# Shaping an antibody against a helicase-family protein

The target is a Helicase/UvrB N-terminal domain-containing protein from Actinomycetes, and the sequence may represent just one of its domains.

Target: MRKGTRAYIGFVELHPTNVDSKVDVILKHYQHTVKKELGGRAKAMVVTGSRASAVKYQRAFQKHIEREKLPLQTLVAFSGSLPDPDVTAIGNVAVPEVTEASMNPELRGRDLAGVFSQEDQNILIVANKYQTGFD

The binding site combines an exposed stretch of loop and strand, a neighboring helix, and a patch near the end of the chain. The binder is an antibody Fv.

Starting design: VH: EVQLVQSGAEVKKPGESLKISCKGSGYTFTDYFIGWVRQMPGKGLEWMGDILILFSDTYYSEKFKVQVTISADKSISTAYLQWSSLKASDTAMYYCARGMPFFFGEYDYWGQGTLVTVSS VL: DIVMTQTPLSLSVTPGQPASISCRSSQSLKNIIGFNILHWYLQKPGQSPQLLIYEVSNRYEGVPDRFSGSGSGTDFTLKISRVEAEDVGVYYCMQSLIYPYTFGQGTKVEIK

Co-folded model of the target and the binder:
Amino acid sequence: MRKGTRAYIGFVELHPTNVDSKVDVILKHYQHTVKKELGGRAKAMVVTGSRASAVKYQRAFQKHIEREKLPLQTLVAFSGSLPDPDVTAIGNVAVPEVTEASMNPELRGRDLAGVFSQEDQNILIVANKYQTGFD
Amino acid sequence: EVQLVQSGAEVKKPGESLKISCKGSGYTFTDYFIGWVRQMPGKGLEWMGDILILFSDTYYSEKFKVQVTISADKSISTAYLQWSSLKASDTAMYYCARGMPFFFGEYDYWGQGTLVTVSS
Amino acid sequence: DIVMTQTPLSLSVTPGQPASISCRSSQSLKNIIGFNILHWYLQKPGQSPQLLIYEVSNRYEGVPDRFSGSGSGTDFTLKISRVEAEDVGVYYCMQSLIYPYTFGQGTKVEIK
Repeated sequence: MRKGTRAYIGFVELHPTNVDSKVDVILKHYQHTVKKELGGRAKAMVVTGSRASAVKYQRAFQKHIEREKLPLQTLVAFSGSLPDPDVTAIGNVAVPEVTEASMNPELRGRDLAGVFSQEDQNILIVANKYQTGFD
Repeated sequence: EVQLVQSGAEVKKPGESLKISCKGSGYTFTDYFIGWVRQMPGKGLEWMGDILILFSDTYYSEKFKVQVTISADKSISTAYLQWSSLKASDTAMYYCARGMPFFFGEYDYWGQGTLVTVSS
Repeated sequence: DIVMTQTPLSLSVTPGQPASISCRSSQSLKNIIGFNILHWYLQKPGQSPQLLIYEVSNRYEGVPDRFSGSGSGTDFTLKISRVEAEDVGVYYCMQSLIYPYTFGQGTKVEIK
């Protein structure tokens, strides 16, 4: 692994609709673009409009990657906790919450930015407020 | 060779509608953004908005959001900028530009511009 | 909206001499992983804008090495080590970290 090697970062700002179909198409284009235009290894940052959307996109990316057995790793960054956007409230029962830690169990307490800089990481999903580092 | 070719100059009156075009060739049109940039006479560049062609997702500067519509026709590799009712203050040069899906705002190829003149 | 402020707005340069253009943003352009999303464009007289420098310091393909960019956070600089006649035009910085994307006012570079 080459320390200090620059990674190319792409940004894709995404509307919250049609998540599964967008993820499929984005992954196909990412793999082709990285191989053909960026000289092999590149990292991408996917920007979403909310923390809930970031969680939904992370899950969709991981589902598609697992299903297609792609050699790609993804992380999601957002602050604080939020109700799980994929769980519908029933009556007054509290919806389970998710955090950056619970959404990225592979971090095991390590700093997300540090882990993402490693050669084996490919895609970072962020909420719009979080992309600037003051979020 | 990558090219963005815009429709010709327009002379219009206030209140008229207008749709100008930007046709991409020499690359896979659906893989990229097309952005629209305004330049008023003697002034600087203003970002109006862009469209991610693949999904037809549009993004607008708030200043222009209700004034123009950005759209595309994938079957003919063409993006559009459209007004329903022109004002004299819309007199400007309008550029389209291509941006990579992973590099928002890196507009590497630009159209030649479309001059729109709105006068009574 | 992020306000981009260029200085100077106009610059007359003797051929062969260096030129320097400053761009300041109203908030940091650094993303969470440390990249600054700031670009430079040149619009030559009567022409469309063209990309010179992307992400602060990376020269676009075909751009001469006399052009260099530097900076971080809110302060950025474009330098031309030796100005040539073909470098005449208006230079714009632009941020694309956050919608809406915004340009600086432009710096007009002329030859004395």

Every structure and every shift in binding described here is computed rather than measured. Numbering runs sequentially along each chain. Antibody residues are marked heavy or light, and all others belong to the target. Each mutant is built from and compared with the reference, the best design so far.

## Heavy P101F

Problem: What happens when phenylalanine replaces this proline in CDR-H3?

Solution: Predicted binding is improved, and the mutant becomes the reference. Proline only grazes F11 and V12, whereas phenylalanine rests against F11 and H29, probably filling space between strand and helix.

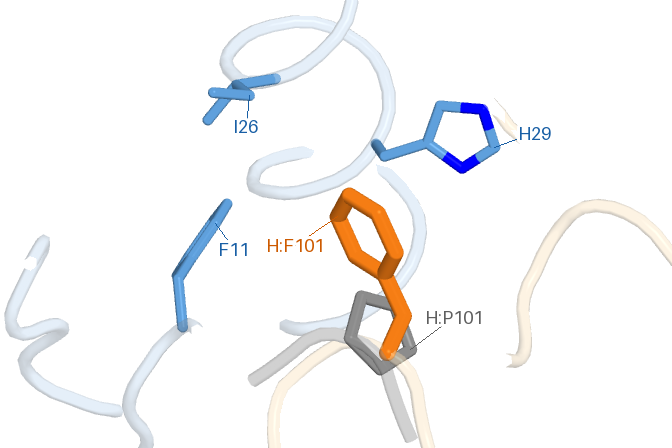
Heavy P101F beside F11, I26 and H29, with the old side chain gray, the new one orange and target residues blue. Each close-up shows one of several predicted models, with close polar atoms joined by dashes; some don't hold up in repeat predictions, and the text doesn't count them.

## Heavy D31Y, F102P and E106R

Problem: How does tyrosine in CDR-H1 fare with proline and arginine in CDR-H3?

Solution: The mutant comes out behind in the prediction and cannot be placed reliably. In the reference, heavy D31 hydrogen-bonds to H29, heavy E106 forms a salt bridge with R6, and heavy F102 nestles among I9, F11, H29, Y30 and T33. Disturbing any of these could be responsible.

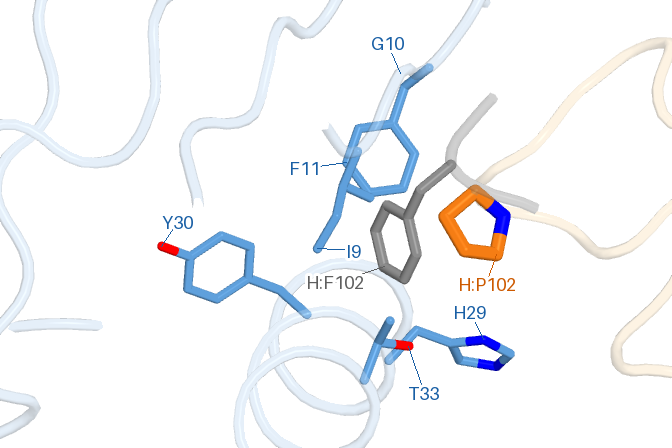
Heavy F102P near I9, F11, H29 and Y30.

## Heavy L52F, Y59N and F103V

Problem: What if CDR-H2 gains one ring and loses another, while CDR-H3 takes a valine?

Solution: Predicted binding is reduced. Heavy N59 hydrogen-bonds to H15 but lacks tyrosine's bond to the E13 backbone. Heavy V103 keeps a backbone bond to G10 while losing contact with M1, R6 and I9. Neither residue at heavy 52 engages the target steadily.

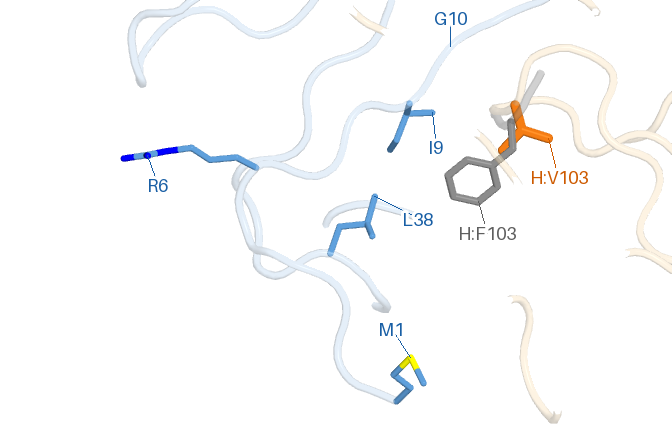
Heavy F103V near M1, R6, I9 and G10.

## Heavy Y59R, light Q27G and light N31Y

Problem: How does arginine in CDR-H2 combine with glycine and tyrosine in CDR-L1?

Solution: The calculation strongly disfavors the mutant and yields no dependable pose. Light Q27 has no steady contact to lose, so likelier causes are replacing heavy Y59, bonded to E13, or light N31, which hydrogen-bonds to Y8 and touches M45.

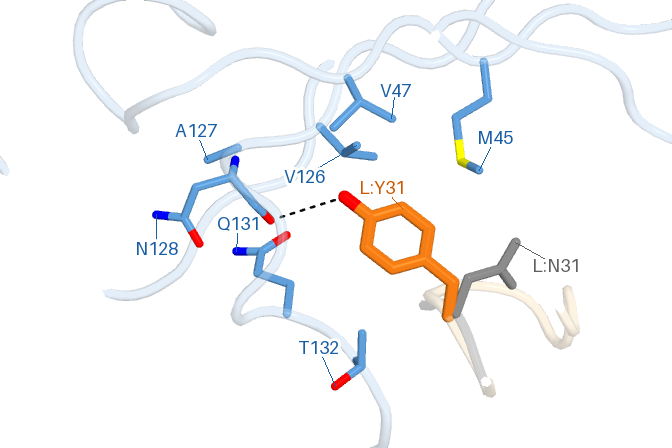
Light N31Y near M45, V126 and Q131.

## Heavy F55E, heavy Y59F and light N31S

Problem: What follows from adding an acid and removing a hydroxyl in CDR-H2, with serine in CDR-L1?

Solution: The combination is predicted to be harmful, and its placement is uncertain. Glutamate may poorly replace the heavy F55 ring against K22 and V25. Heavy F59 also lacks a hydroxyl for E13, and light S31 may not reach Y8.

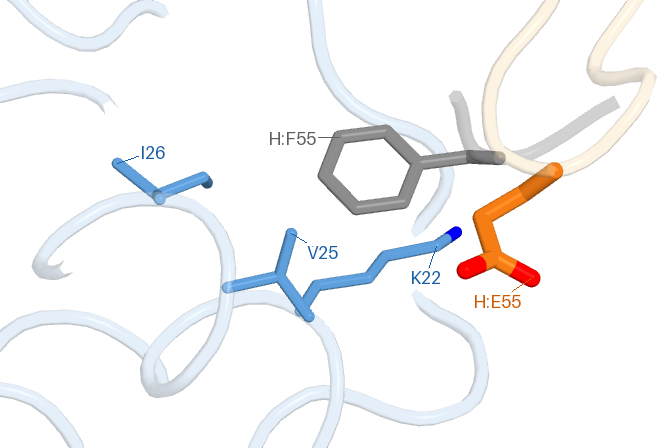
Heavy F55E laid onto the earlier design's pose, near K22, V25 and I26.

## Heavy F103E

Problem: What does a negative charge do at this CDR-H3 position?

Solution: Predicted binding is about unchanged, and the reference stays. Glutamate trades the ring's contacts with M1, R6 and I9 for a salt bridge to R6, keeping the backbone bond to G10. Gains and losses appear to cancel.

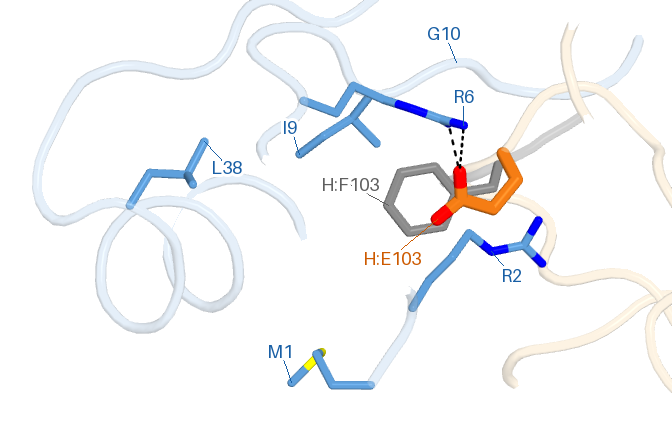
Heavy F103E near M1, R6, I9 and G10.

## Heavy F55I

Problem: How does a branched hydrophobic side chain compare with this CDR-H2 ring?

Solution: It comes out far behind in the prediction, with no trustworthy pose. Phenylalanine lies against K22 and V25, and its reach and flat face seem to matter beyond being hydrophobic.

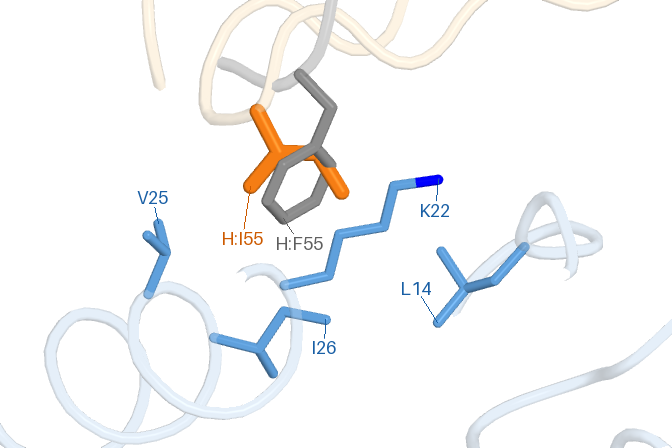
Heavy F55I near L14, K22, V25 and I26.

## Heavy Y59K, F101V and F102E

Problem: What if lysine, valine and glutamate replace rings in CDR-H2 and CDR-H3?

Solution: Predicted binding is sharply reduced, and the complex is poorly defined. The rings that meet H15, F11 and H29 all disappear. Putting charge into the largely nonpolar surroundings of heavy 102 is plausibly costly, though its share cannot be separated.

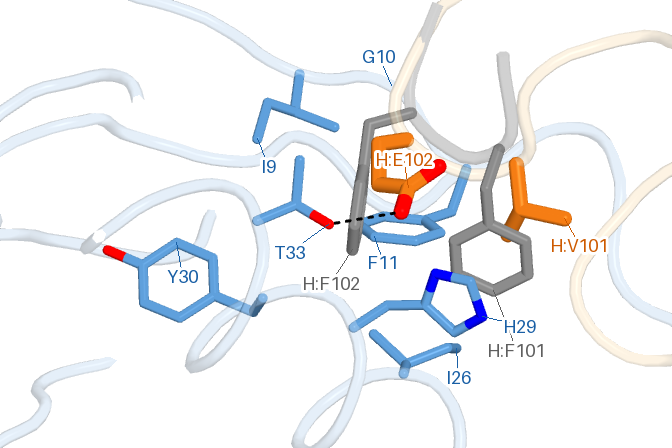
Heavy F102E and F101V near F11, I26, H29 and Y30.

## Heavy L54I, light I98E and light Y99F

Problem: How does isoleucine in CDR-H2 fare with glutamate and phenylalanine in CDR-L3?

Solution: This mutant is favored by the calculation and becomes the reference. Heavy I54 still meets V25 and light F99 still meets V12, while light 98 loses a faint contact with N128. These contacts do not explain the gain.

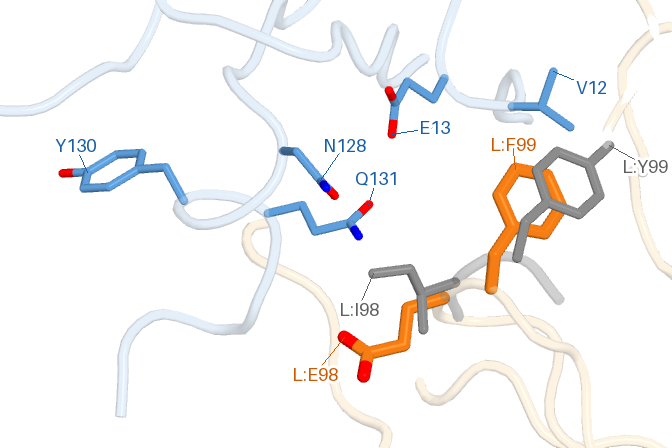
Light Y99F and I98E near V12, E13 and N128.

## Heavy Y59G

Problem: What happens when this CDR-H2 side chain is removed?

Solution: The change is predicted to be harmful. Tyrosine touches V12 and H15 and hydrogen-bonds to the E13 backbone, while glycine makes no lasting contact. New contacts elsewhere apparently fail to compensate.

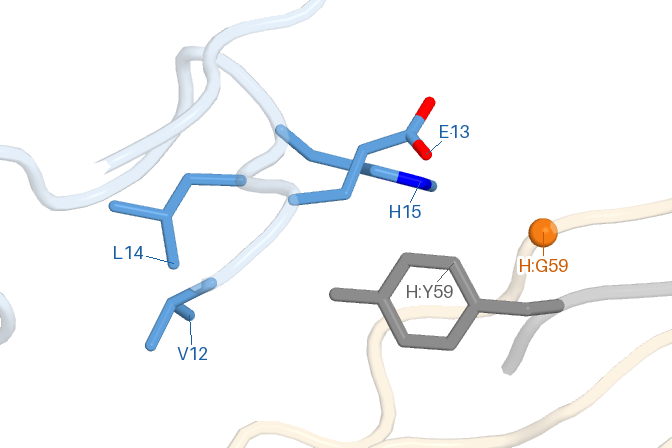
Heavy Y59G near V12, E13 and H15.

## Heavy D57H, light Y54E and light E55L

Problem: What if CDR-H2 and CDR-L2 each lose an acid while the light framework gains one?

Solution: The mutant falls far behind in the prediction, without a reliable placement. It removes the acids that pair with K22 (heavy D57) and R6 (light E55), plus the light Y54 ring against R6. Lost charge pairing is a plausible cause.

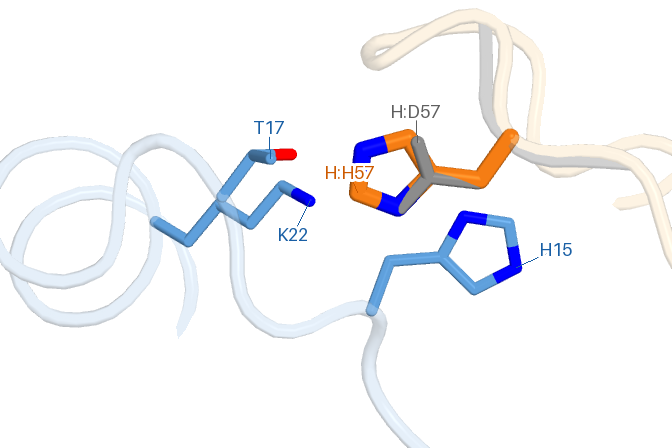
Heavy D57H laid onto the earlier design's pose, near H15, T17 and K22.

## Heavy F103G

Problem: How does glycine compare with this CDR-H3 phenylalanine?

Solution: The change is predicted to be harmless, with no clear gain, so the reference stays. Contacts with R6 and I9 give way to a backbone hydrogen bond with G10, suggesting that the ring is dispensable.

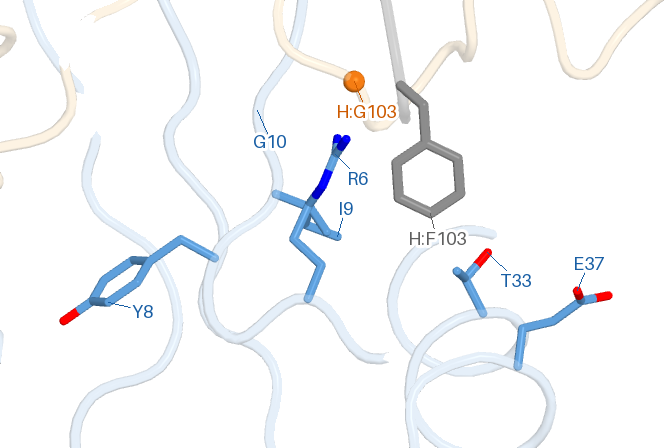
Heavy F103G near R6, I9 and G10.

## Heavy I54V, heavy F103G and light E98I

Problem: What if that glycine comes with valine in CDR-H2 and a return to isoleucine in CDR-L3?

Solution: The mutant comes out ahead in the prediction and becomes the reference. The pose shifts: heavy G103 bonds backbone to backbone with F11, and heavy F101 and F102 reach V12. Heavy V54 eases off V25, while light I98 brushes N128, Q131 and T132. Since glycine alone is neutral, the gain seems to need at least one accompanying change.

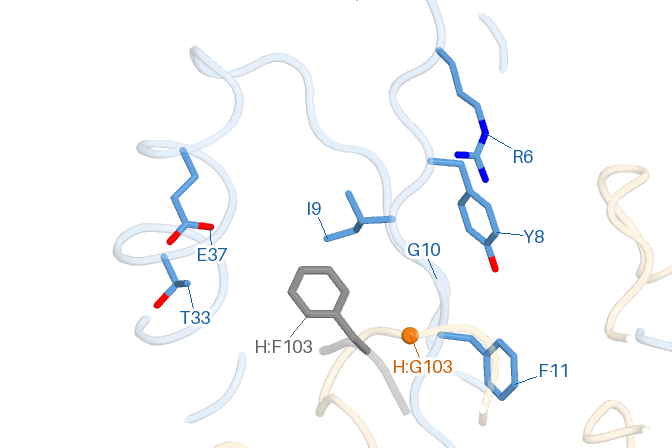
Heavy F103G near R6, I9, G10 and F11.

## Heavy D57E, G103R and F104P

Problem: How does a longer acid in CDR-H2 fare with arginine and proline in CDR-H3?

Solution: Predicted binding is reduced. Heavy E57 keeps the K22 salt bridge, and heavy P104 exchanges Y8 for G10, F11 and V12. Heavy R103 loses the backbone bond to F11 and sits near R6, where like charges may repel.

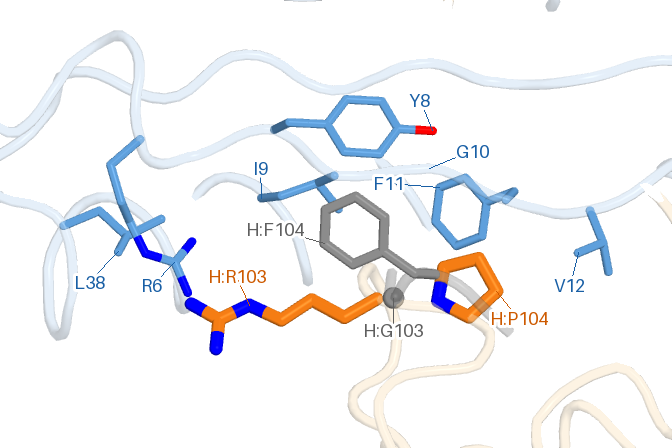
Heavy F104P and G103R near R6, Y8, F11 and V12.

## Light F35I

Problem: What does isoleucine do in place of this CDR-L1 ring?

Solution: The calculation disfavors it. Both side chains touch Y8, so the cost may be indirect: amid some gains elsewhere, heavy F101 and F102 lose V12, and heavy D31 loses H29.

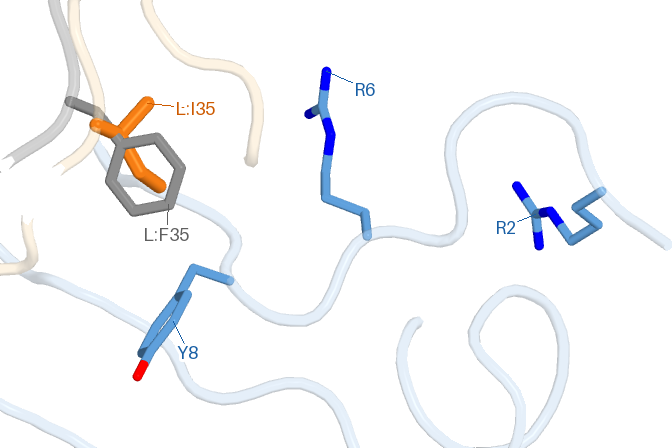
Light F35I near R2, R6 and Y8.

## The resulting design

The best design overall carries heavy L54V, heavy P101F, heavy F103G and light Y99F. It comes out far ahead of the start in the prediction, with moderate confidence in the modelled interface.

Final design: VH: EVQLVQSGAEVKKPGESLKISCKGSGYTFTDYFIGWVRQMPGKGLEWMGDILIVFSDTYYSEKFKVQVTISADKSISTAYLQWSSLKASDTAMYYCARGMFFGFGEYDYWGQGTLVTVSS VL: DIVMTQTPLSLSVTPGQPASISCRSSQSLKNIIGFNILHWYLQKPGQSPQLLIYEVSNRYEGVPDRFSGSGSGTDFTLKISRVEAEDVGVYYCMQSLIFPYTFGQGTKVEIK

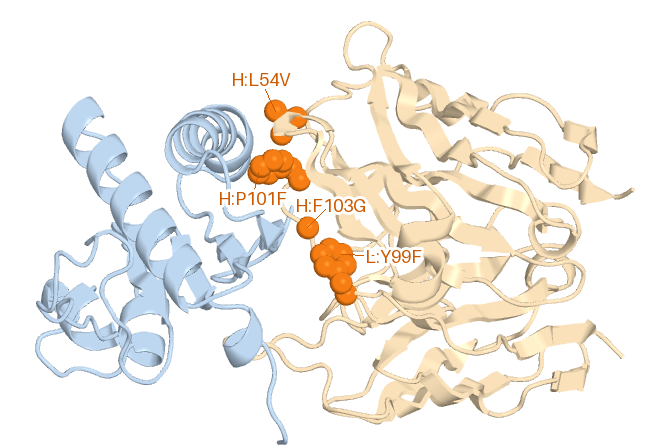
The whole final complex, with the target pale blue, the binder pale orange and side chains that differ from the start as orange spheres.

## What this target wants

The predictions favor aromatic rings between the target's strand and helix: heavy F101 against V12, I26 and H29, heavy F102 against F11 and Y30, and heavy F55 against L14, K22 and V25. They also favor heavy Y59, bonded to the E13 backbone, and light F35 beside Y8. An acid at heavy 57 pairs with K22, although its value, like that of heavy F102, is inferred from combined changes.

Heavy 103 tolerates glycine or glutamate, both of which bond to the target through the backbone. The calculations argue against shrinking the key rings, even to isoleucine, and more tentatively against charge at heavy 102, removing the salt-bridging acids, or placing a positive side chain near R6.